User: The target is a carrier domain-containing protein from Microcystis.

Target sequence: MTPQDPYRIKLNDLIREGISDPAIVLTADLHLEEDLGIDSLDKWELLARIEKEFNISLGWESLQKVDTVRSLYDIVSDALNNL

Starting minibinder: MSEEEIEEILRRDVSEFREYIEAVFQQSMKTFRKYLEEVMELVAYIDSSDKFKRLMRRFKERFYEADDEETIERLKYVFKRIIEYAFDEYIKKQ

Folding the sequences together gives this model.
């Protein structure tokens, strides 16, 4: 963990709330649905939790691009940098 | 409509009052029919989409199983966002 990346800790916590297997090591290349079992509604709920946690507004067009953990990191990073 | 305008109408005979109320109702029904038509078109769009049908079925199951206030409030927000997204998608395809 780096001092300049605390949002990833909280973001990973939110992602883990949607998965059932605590043994999964969360890596950026994992697919939310195929690897983590996070279905389409789970993704909508996850985005809502992210908006609340970070006090940001996400473009919900981005849902079509949310596939991997990395894509989620990128969407959140972009929203935070545009604050 | 001011209270003074309403009072003036009431001083007229009953037939003039009835005609005014009927006109207001007719305009309100016209507006309602237009809104209902737009809502029914969106519902038909959602029902014709496999992704939205599955999403709404999953949402219904999740919503009726929820028993805490925080989850219910989040799901209400998610529902609003899903409907907004479906409407935006429907409009782009017109």
């Amino acid at each position: 963990m780096t001092p300049q990346d605390p949002y990833r800790i909280k973001l990973n916590d939110l992602i883990r709330e949607g998965i059932s297997d605590p043994a999964i090591v969360l890596t950026a290349d994992l697919h939310l649905e195929e690897d983590l079992g996070i279905d389409s509604l789970d993704k909508w709920e996850l985005l809502a939790r992210i908006e609340k946690e970070f006090n940001i507004s996400l473009g919900w067009e981005s849902l079509q691009k949310v596939d991997t953990v990395r894509s989620l990191y990128d969407i959140v990073s972009d929203a935070l940098n545009n604050l | 409509m001011s209270e003074e305008e309403i009072e003036e109408i009431l001083r007229r005979d009953v037939s003039e009052f009835r005609e005014y109320i009927e006109a207001v109702f007719q305009q309100s029904m016209k507006t309602f029919r237009k809104y209902l038509e737009e809502v029914m078109e969106l519902v038909a769009y959602i029902d014709s989409s496999d992704k939205f049908k599955r999403l709404m079925r999953r949402f219904k199951e999740r919503f009726y199983e929820a028993d805490d206030e925080e989850t219910i409030e989040r799901l209400k927000y998610v529902f609003k966002r899903i409907i907004e997204y479906a409407f935006d998608e429907y409009i782009k395809k017109q």

Expert: Every structure and every effect on binding here comes from a computer prediction of the complex, and none is measured.

User: What does R58E do to the binder?

Expert: Predicted affinity falls, so the starting sequence remains the working design. R58, on the binder's fourth helix, forms salt bridges with target D39 and D42 and rests against L41. Glutamate still touches L41 and hydrogen-bonds to its backbone, but puts a negative charge beside D39. Trading attraction for repulsion probably outweighs the contacts gained elsewhere, including a bridge from binder R62 to target D42.

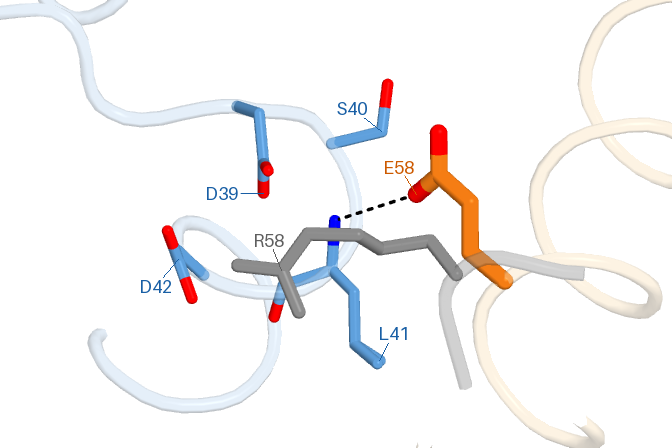
R58E is shown with the old side chain in gray, the new one in orange, and target D39, S40, L41 and D42 in blue. Each close-up shows one of several predicted models, with close polar atoms joined by dashes; the discussion ignores those that don't recur across predictions.

User: And Y77E, on the fifth helix?

Expert: This replacement is predicted to be harmful and is dropped. The tyrosine lies against target A48 and W60 and hydrogen-bonds to E51. Glutamate finds no lasting partner, plausibly because it lacks the broad ring and shares the charge of target E51.

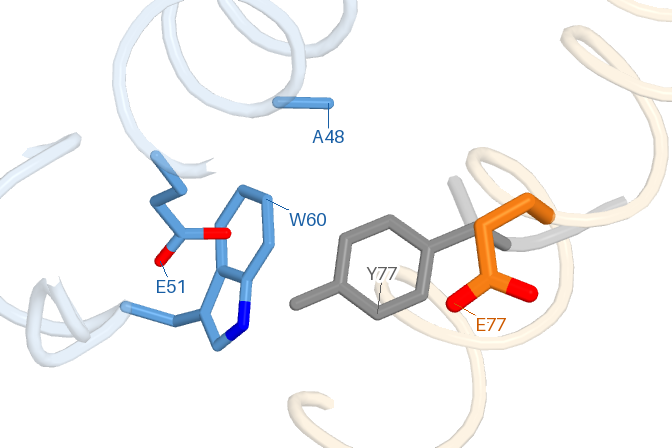
Y77E appears with target A48, E51 and W60.

User: How does R58V fare?

Expert: Predicted binding is greatly reduced, and R58 stays. The candidate has no reliable placement on the target, so its contacts cannot be described. A short, uncharged valine cannot reproduce the salt bridges to target D39 and D42, though that alone does not explain why it fares worse than glutamate.

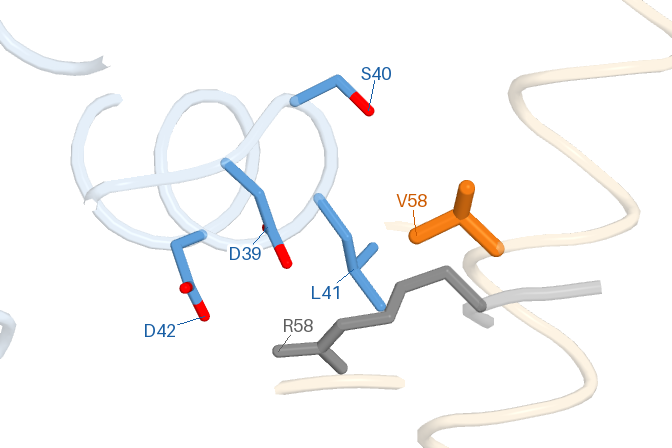
Target D39, S40, L41 and D42 are drawn around R58V.

User: What happens with L55G/V78A/K92T?

Expert: There is a large predicted loss, and none of them is kept. In the working design, binder L55 touches target S40, L41 and W44, binder V78 touches W44 and E45, and binder K92 pairs with E61. The new complex is too uncertain to read. Stripping away nonpolar surface and a salt bridge is a likely cause, but the blame cannot be assigned to any one replacement.

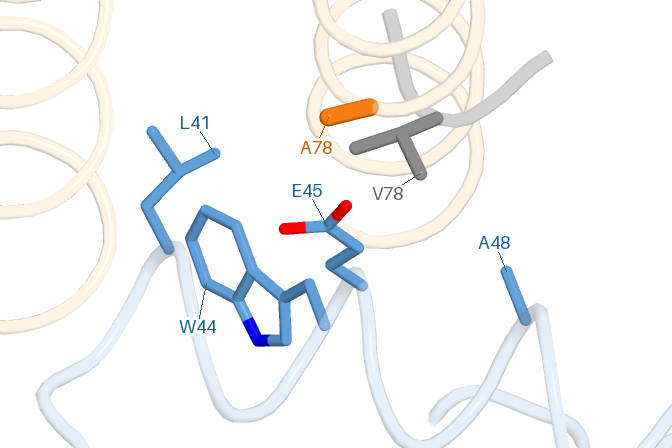
V78A is shown with target L41, W44, E45 and A48.

User: What about Y77L?

Expert: Predicted affinity is lower, so tyrosine is retained. Leucine cannot hydrogen-bond to target E51, and it also fails to hold the contacts with A48 and W60. Since both an acidic and a nonpolar substitute lose touch with the target, the position seems to benefit from tyrosine's combination of reach, ring and hydroxyl.

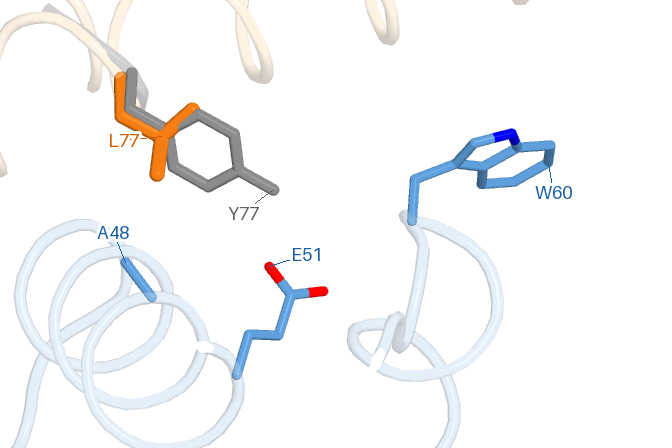
The close-up shows Y77L with target A48, E51 and W60.

User: How does Y85D compare?

Expert: It is predicted to be harmless, but offers no clear gain and is not adopted. Y85, on the binder's fifth helix, leans on target W44, and aspartate touches both W44 and W60. Tolerance of such a different side chain suggests that the aromatic ring is not essential here.

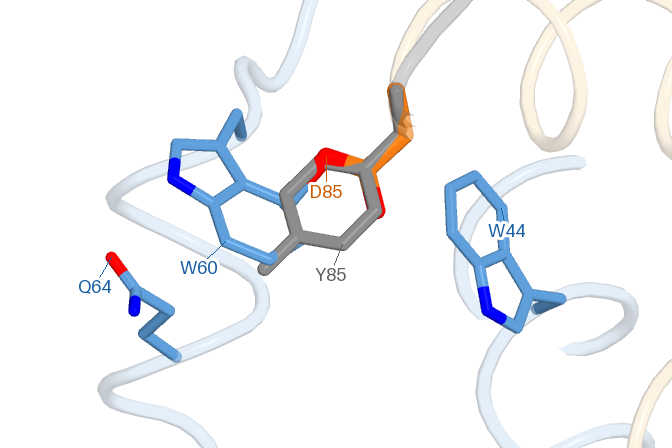
Y85D is drawn alongside target W44, W60 and Q64.

User: What comes of R58K/R74D/Y77W?

Expert: Predicted affinity falls sharply, and the candidate is set aside. Lysine at 58 keeps target D39 and L41 but loses D42, which binder R62 picks up. Aspartate at 74, on the fifth helix, exchanges arginine's bridge to target E45 for bridges to R49 and K52. Tryptophan at 77 retains only target A48, giving up W60 and the hydrogen bond to E51. The new charge pairs apparently do not cover the losses, although the separate effects are unknown.

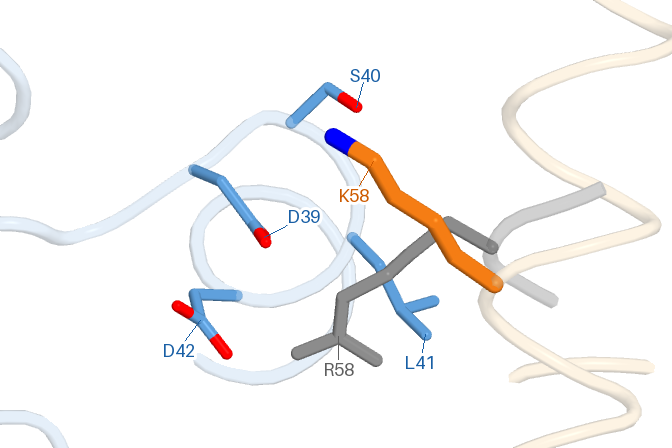
R58K appears beside target D39, S40, L41 and D42.

User: What is the effect of I82F?

Expert: It is predicted to be very harmful, so isoleucine stays. I82, on the binder's fifth helix, sits against target W44. With phenylalanine, no dependable arrangement of the complex emerges. The larger, rigid ring may crowd the tryptophan, but that is only an inference.

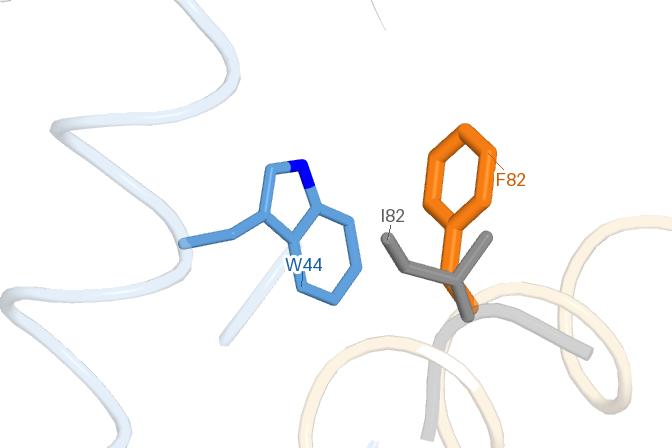
I82F is shown with target W44.

User: And Y77I/V78I/I82V?

Expert: Predicted binding is reduced, leaving the working design as it is. Isoleucine at 78 still meets target W44 and E45, and valine at 82 still meets W44. Isoleucine at 77, however, loses tyrosine's hold on target A48, E51 and W60. That echoes Y77E and Y77L, though the size changes at 78 and 82 could also contribute.

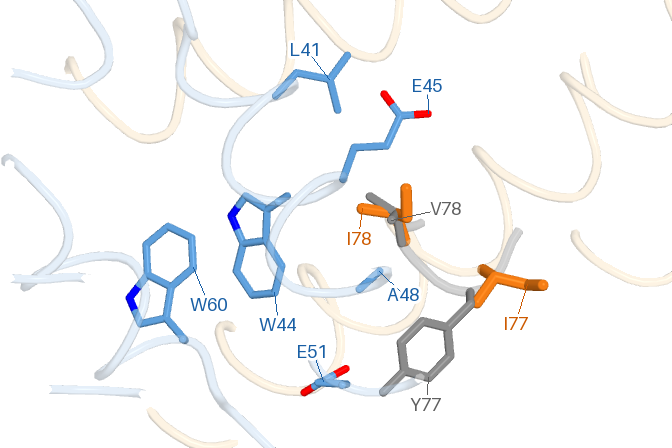
V78I and Y77I are drawn with target L41, W44, E45, A48, E51 and W60.

User: What does R74I do?

Expert: Predicted affinity rises, and this candidate becomes the working design. The arginine bridges to target E45 and touches A48 and R49, but holds its positive charge close to that of R49. Isoleucine gives up the bridge and lies against target A48, R49 and K52. Meanwhile, binder T71 gains a hydrogen bond to R49, and binder L75 loses contact with E45. Arginine and lysine have long hydrocarbon stems, so a neutral side chain can probably use this part of the target without suffering repulsion.

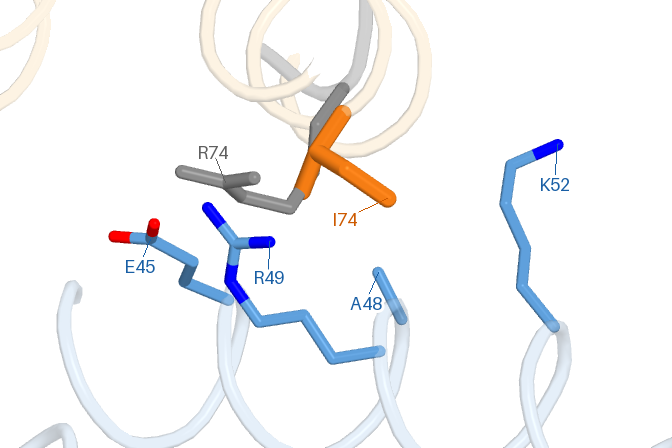
R74I appears with target E45, A48, R49 and K52.

User: With I74 in place, how does binder K51E fare?

Expert: The result is a large predicted loss, and the candidate is discarded. Neither lysine nor glutamate at this fourth-helix position makes a persistent contact with the target. The hydrogen bond from binder T71 to target R49 disappears, but so does a close approach of like charges between binder R62 and R49. The contacts do not explain an effect this large.

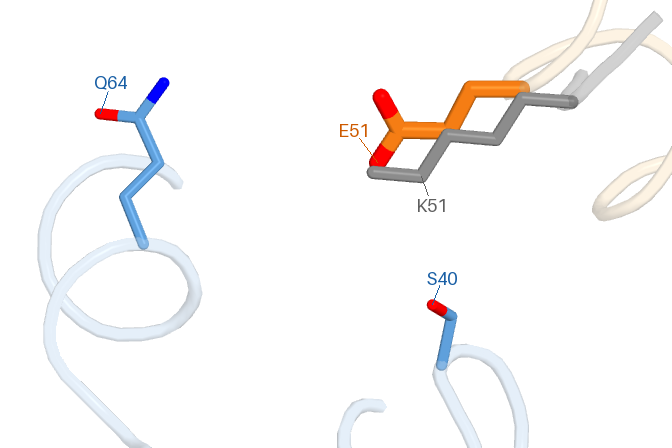
Binder K51E is shown with target S40 and Q64.

User: What about L55D?

Expert: Predicted affinity is much lower, so leucine is kept. From the fourth helix, binder L55 covers target S40, L41 and W44, whereas the aspartate candidate cannot be positioned with any certainty. Burying a charge against leucine and tryptophan would cost it its surrounding water with little in return, which is a likely reason.

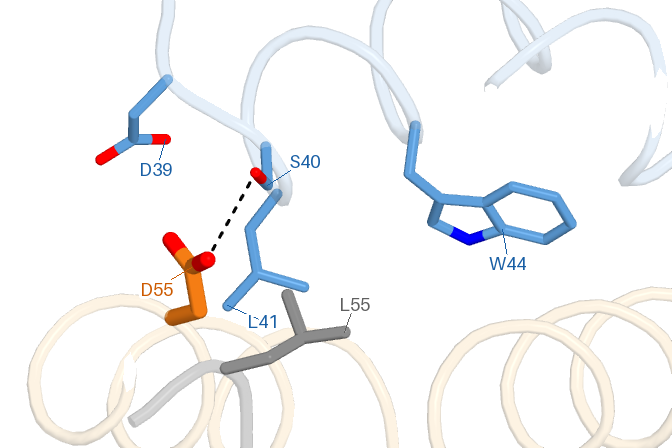
Target D39, S40, L41 and W44 are drawn around L55D.

User: How does R62K turn out?

Expert: It brings a predicted loss and is not carried forward. R62, on the binder's fourth helix, touches target L41 and bridges to E45, while sitting near the positive R49. Lysine keeps L41 and E45, adds a bridge to D42 and avoids R49. That looks favorable, so the contacts do not account for the outcome. Arginine's broad, flat tip may simply fit better.

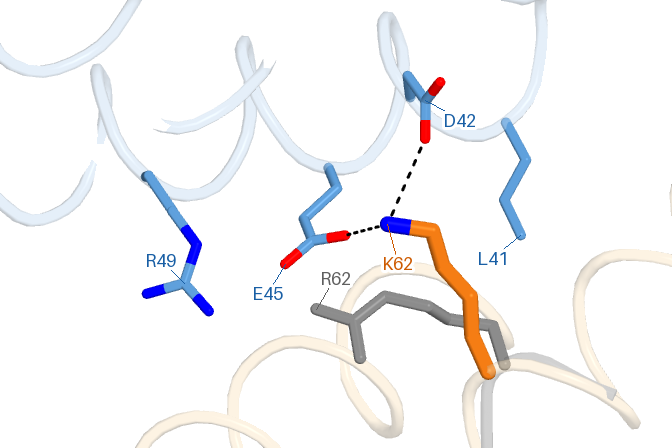
The close-up shows R62K with target L41, D42, E45 and R49.

User: What happens with K51E/V78T/R81L?

Expert: Predicted binding is improved, and all three join I74 in the working design. R81, on the binder's fifth helix, touches target W44 and W60 and bridges to target E51. Leucine instead settles against W44, L47 and A48, a nonpolar patch that suits its chemistry. Threonine at 78 keeps valine's contact with target W44 and adds E45, while the binder's own E51 has no stable target partner. Elsewhere, binder L75 regains target E45 and binder Y77 reaches K52, although binder T71 loses its hydrogen bond and binder E89 nears the like-charged target E61.

Better nonpolar packing is a plausible explanation, but no replacement can be credited alone. Since K51E by itself is predicted to be very harmful, it may be carried along by the others.

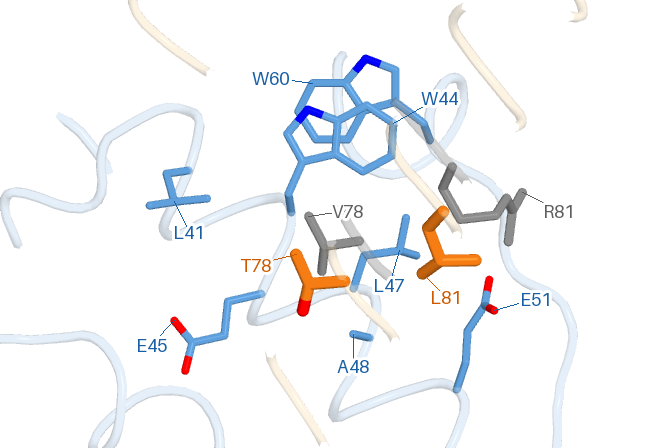
R81L and V78T appear with target L41, W44, E45, L47, A48, E51 and W60.

User: What does L55D do in this background?

Expert: Predicted affinity again falls steeply, and L55 remains. Here the leucine rests on target L41 and W44, and aspartate once more leaves the binder without a trustworthy position. The same result in both backgrounds supports the idea that this spot needs nonpolar cover.

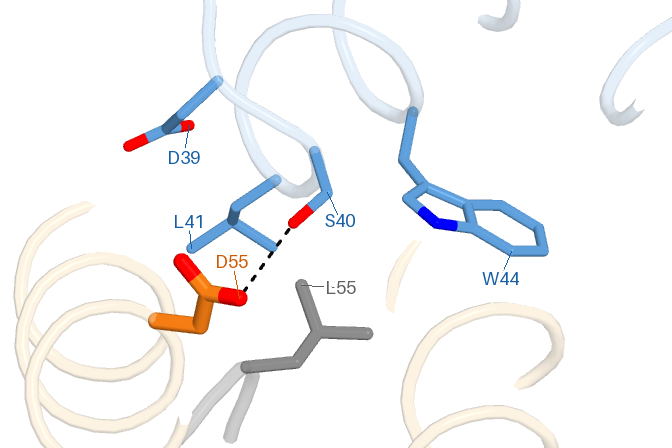
L55D is shown beside target D39, S40, L41 and W44.

User: And L81V?

Expert: Predicted binding is strongly reduced, so the working design keeps leucine. L81 spans target W44, L47 and A48, but valine, a carbon shorter, reaches only W44. Binder L75 and Y77 also lose their respective contacts with target E45 and K52, and a new bridge from binder R62 to target D42 does not compensate. Being nonpolar seems insufficient at 81 without the length to cross the patch.

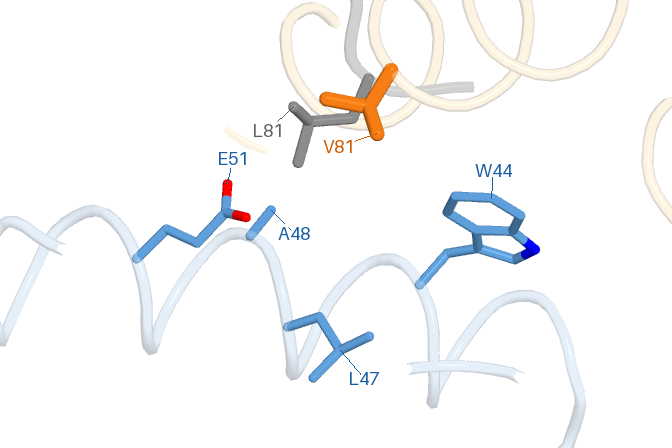
L81V is drawn with target W44, L47, A48 and E51.

User: Which design is best overall, and what does this target want from a binder?

Expert: The best carries K51E/R74I/V78T/R81L. Its predicted affinity is much higher than that of the starting design, and its interface is modelled with confidence.

Final sequence: MSEEEIEEILRRDVSEFREYIEAVFQQSMKTFRKYLEEVMELVAYIDSSDEFKRLMRRFKERFYEADDEETIEILKYTFKLIIEYAFDEYIKKQ

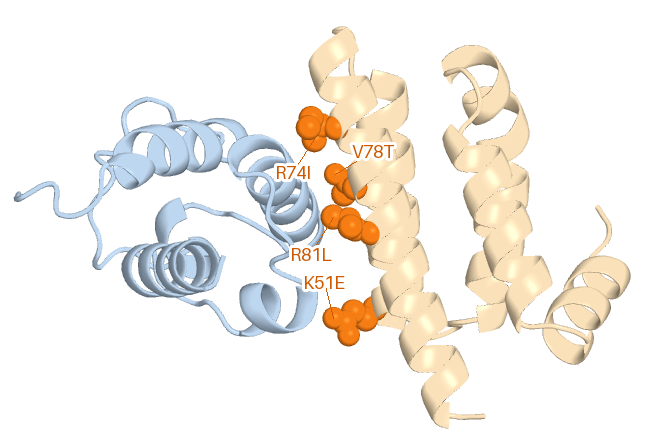
The whole final complex shows the target in pale blue and the binder in pale orange, with side chains that differ from the start as orange spheres.

The predictions favor nonpolar side chains of well-matched size around target L41, W44, L47 and A48, supplied by binder L55, L81 and I82. Binder T78 also fits beside W44, while position 85 appears more forgiving. At binder 74, they prefer isoleucine to arginine against target R49 and K52.

Around that core, they favor binder R58 facing target D39, binder R62 facing target E45, and binder Y77 lying on target A48 with its hydroxyl reaching target E51. They argue against a negative charge at binder 55 or 58, valine at 58 or 81, phenylalanine at 82, lysine at 62, and giving up the tyrosine at 77. Extra salt bridges do not reliably raise predicted affinity here, and both improved candidates give one up while placing a nonpolar side chain against the target.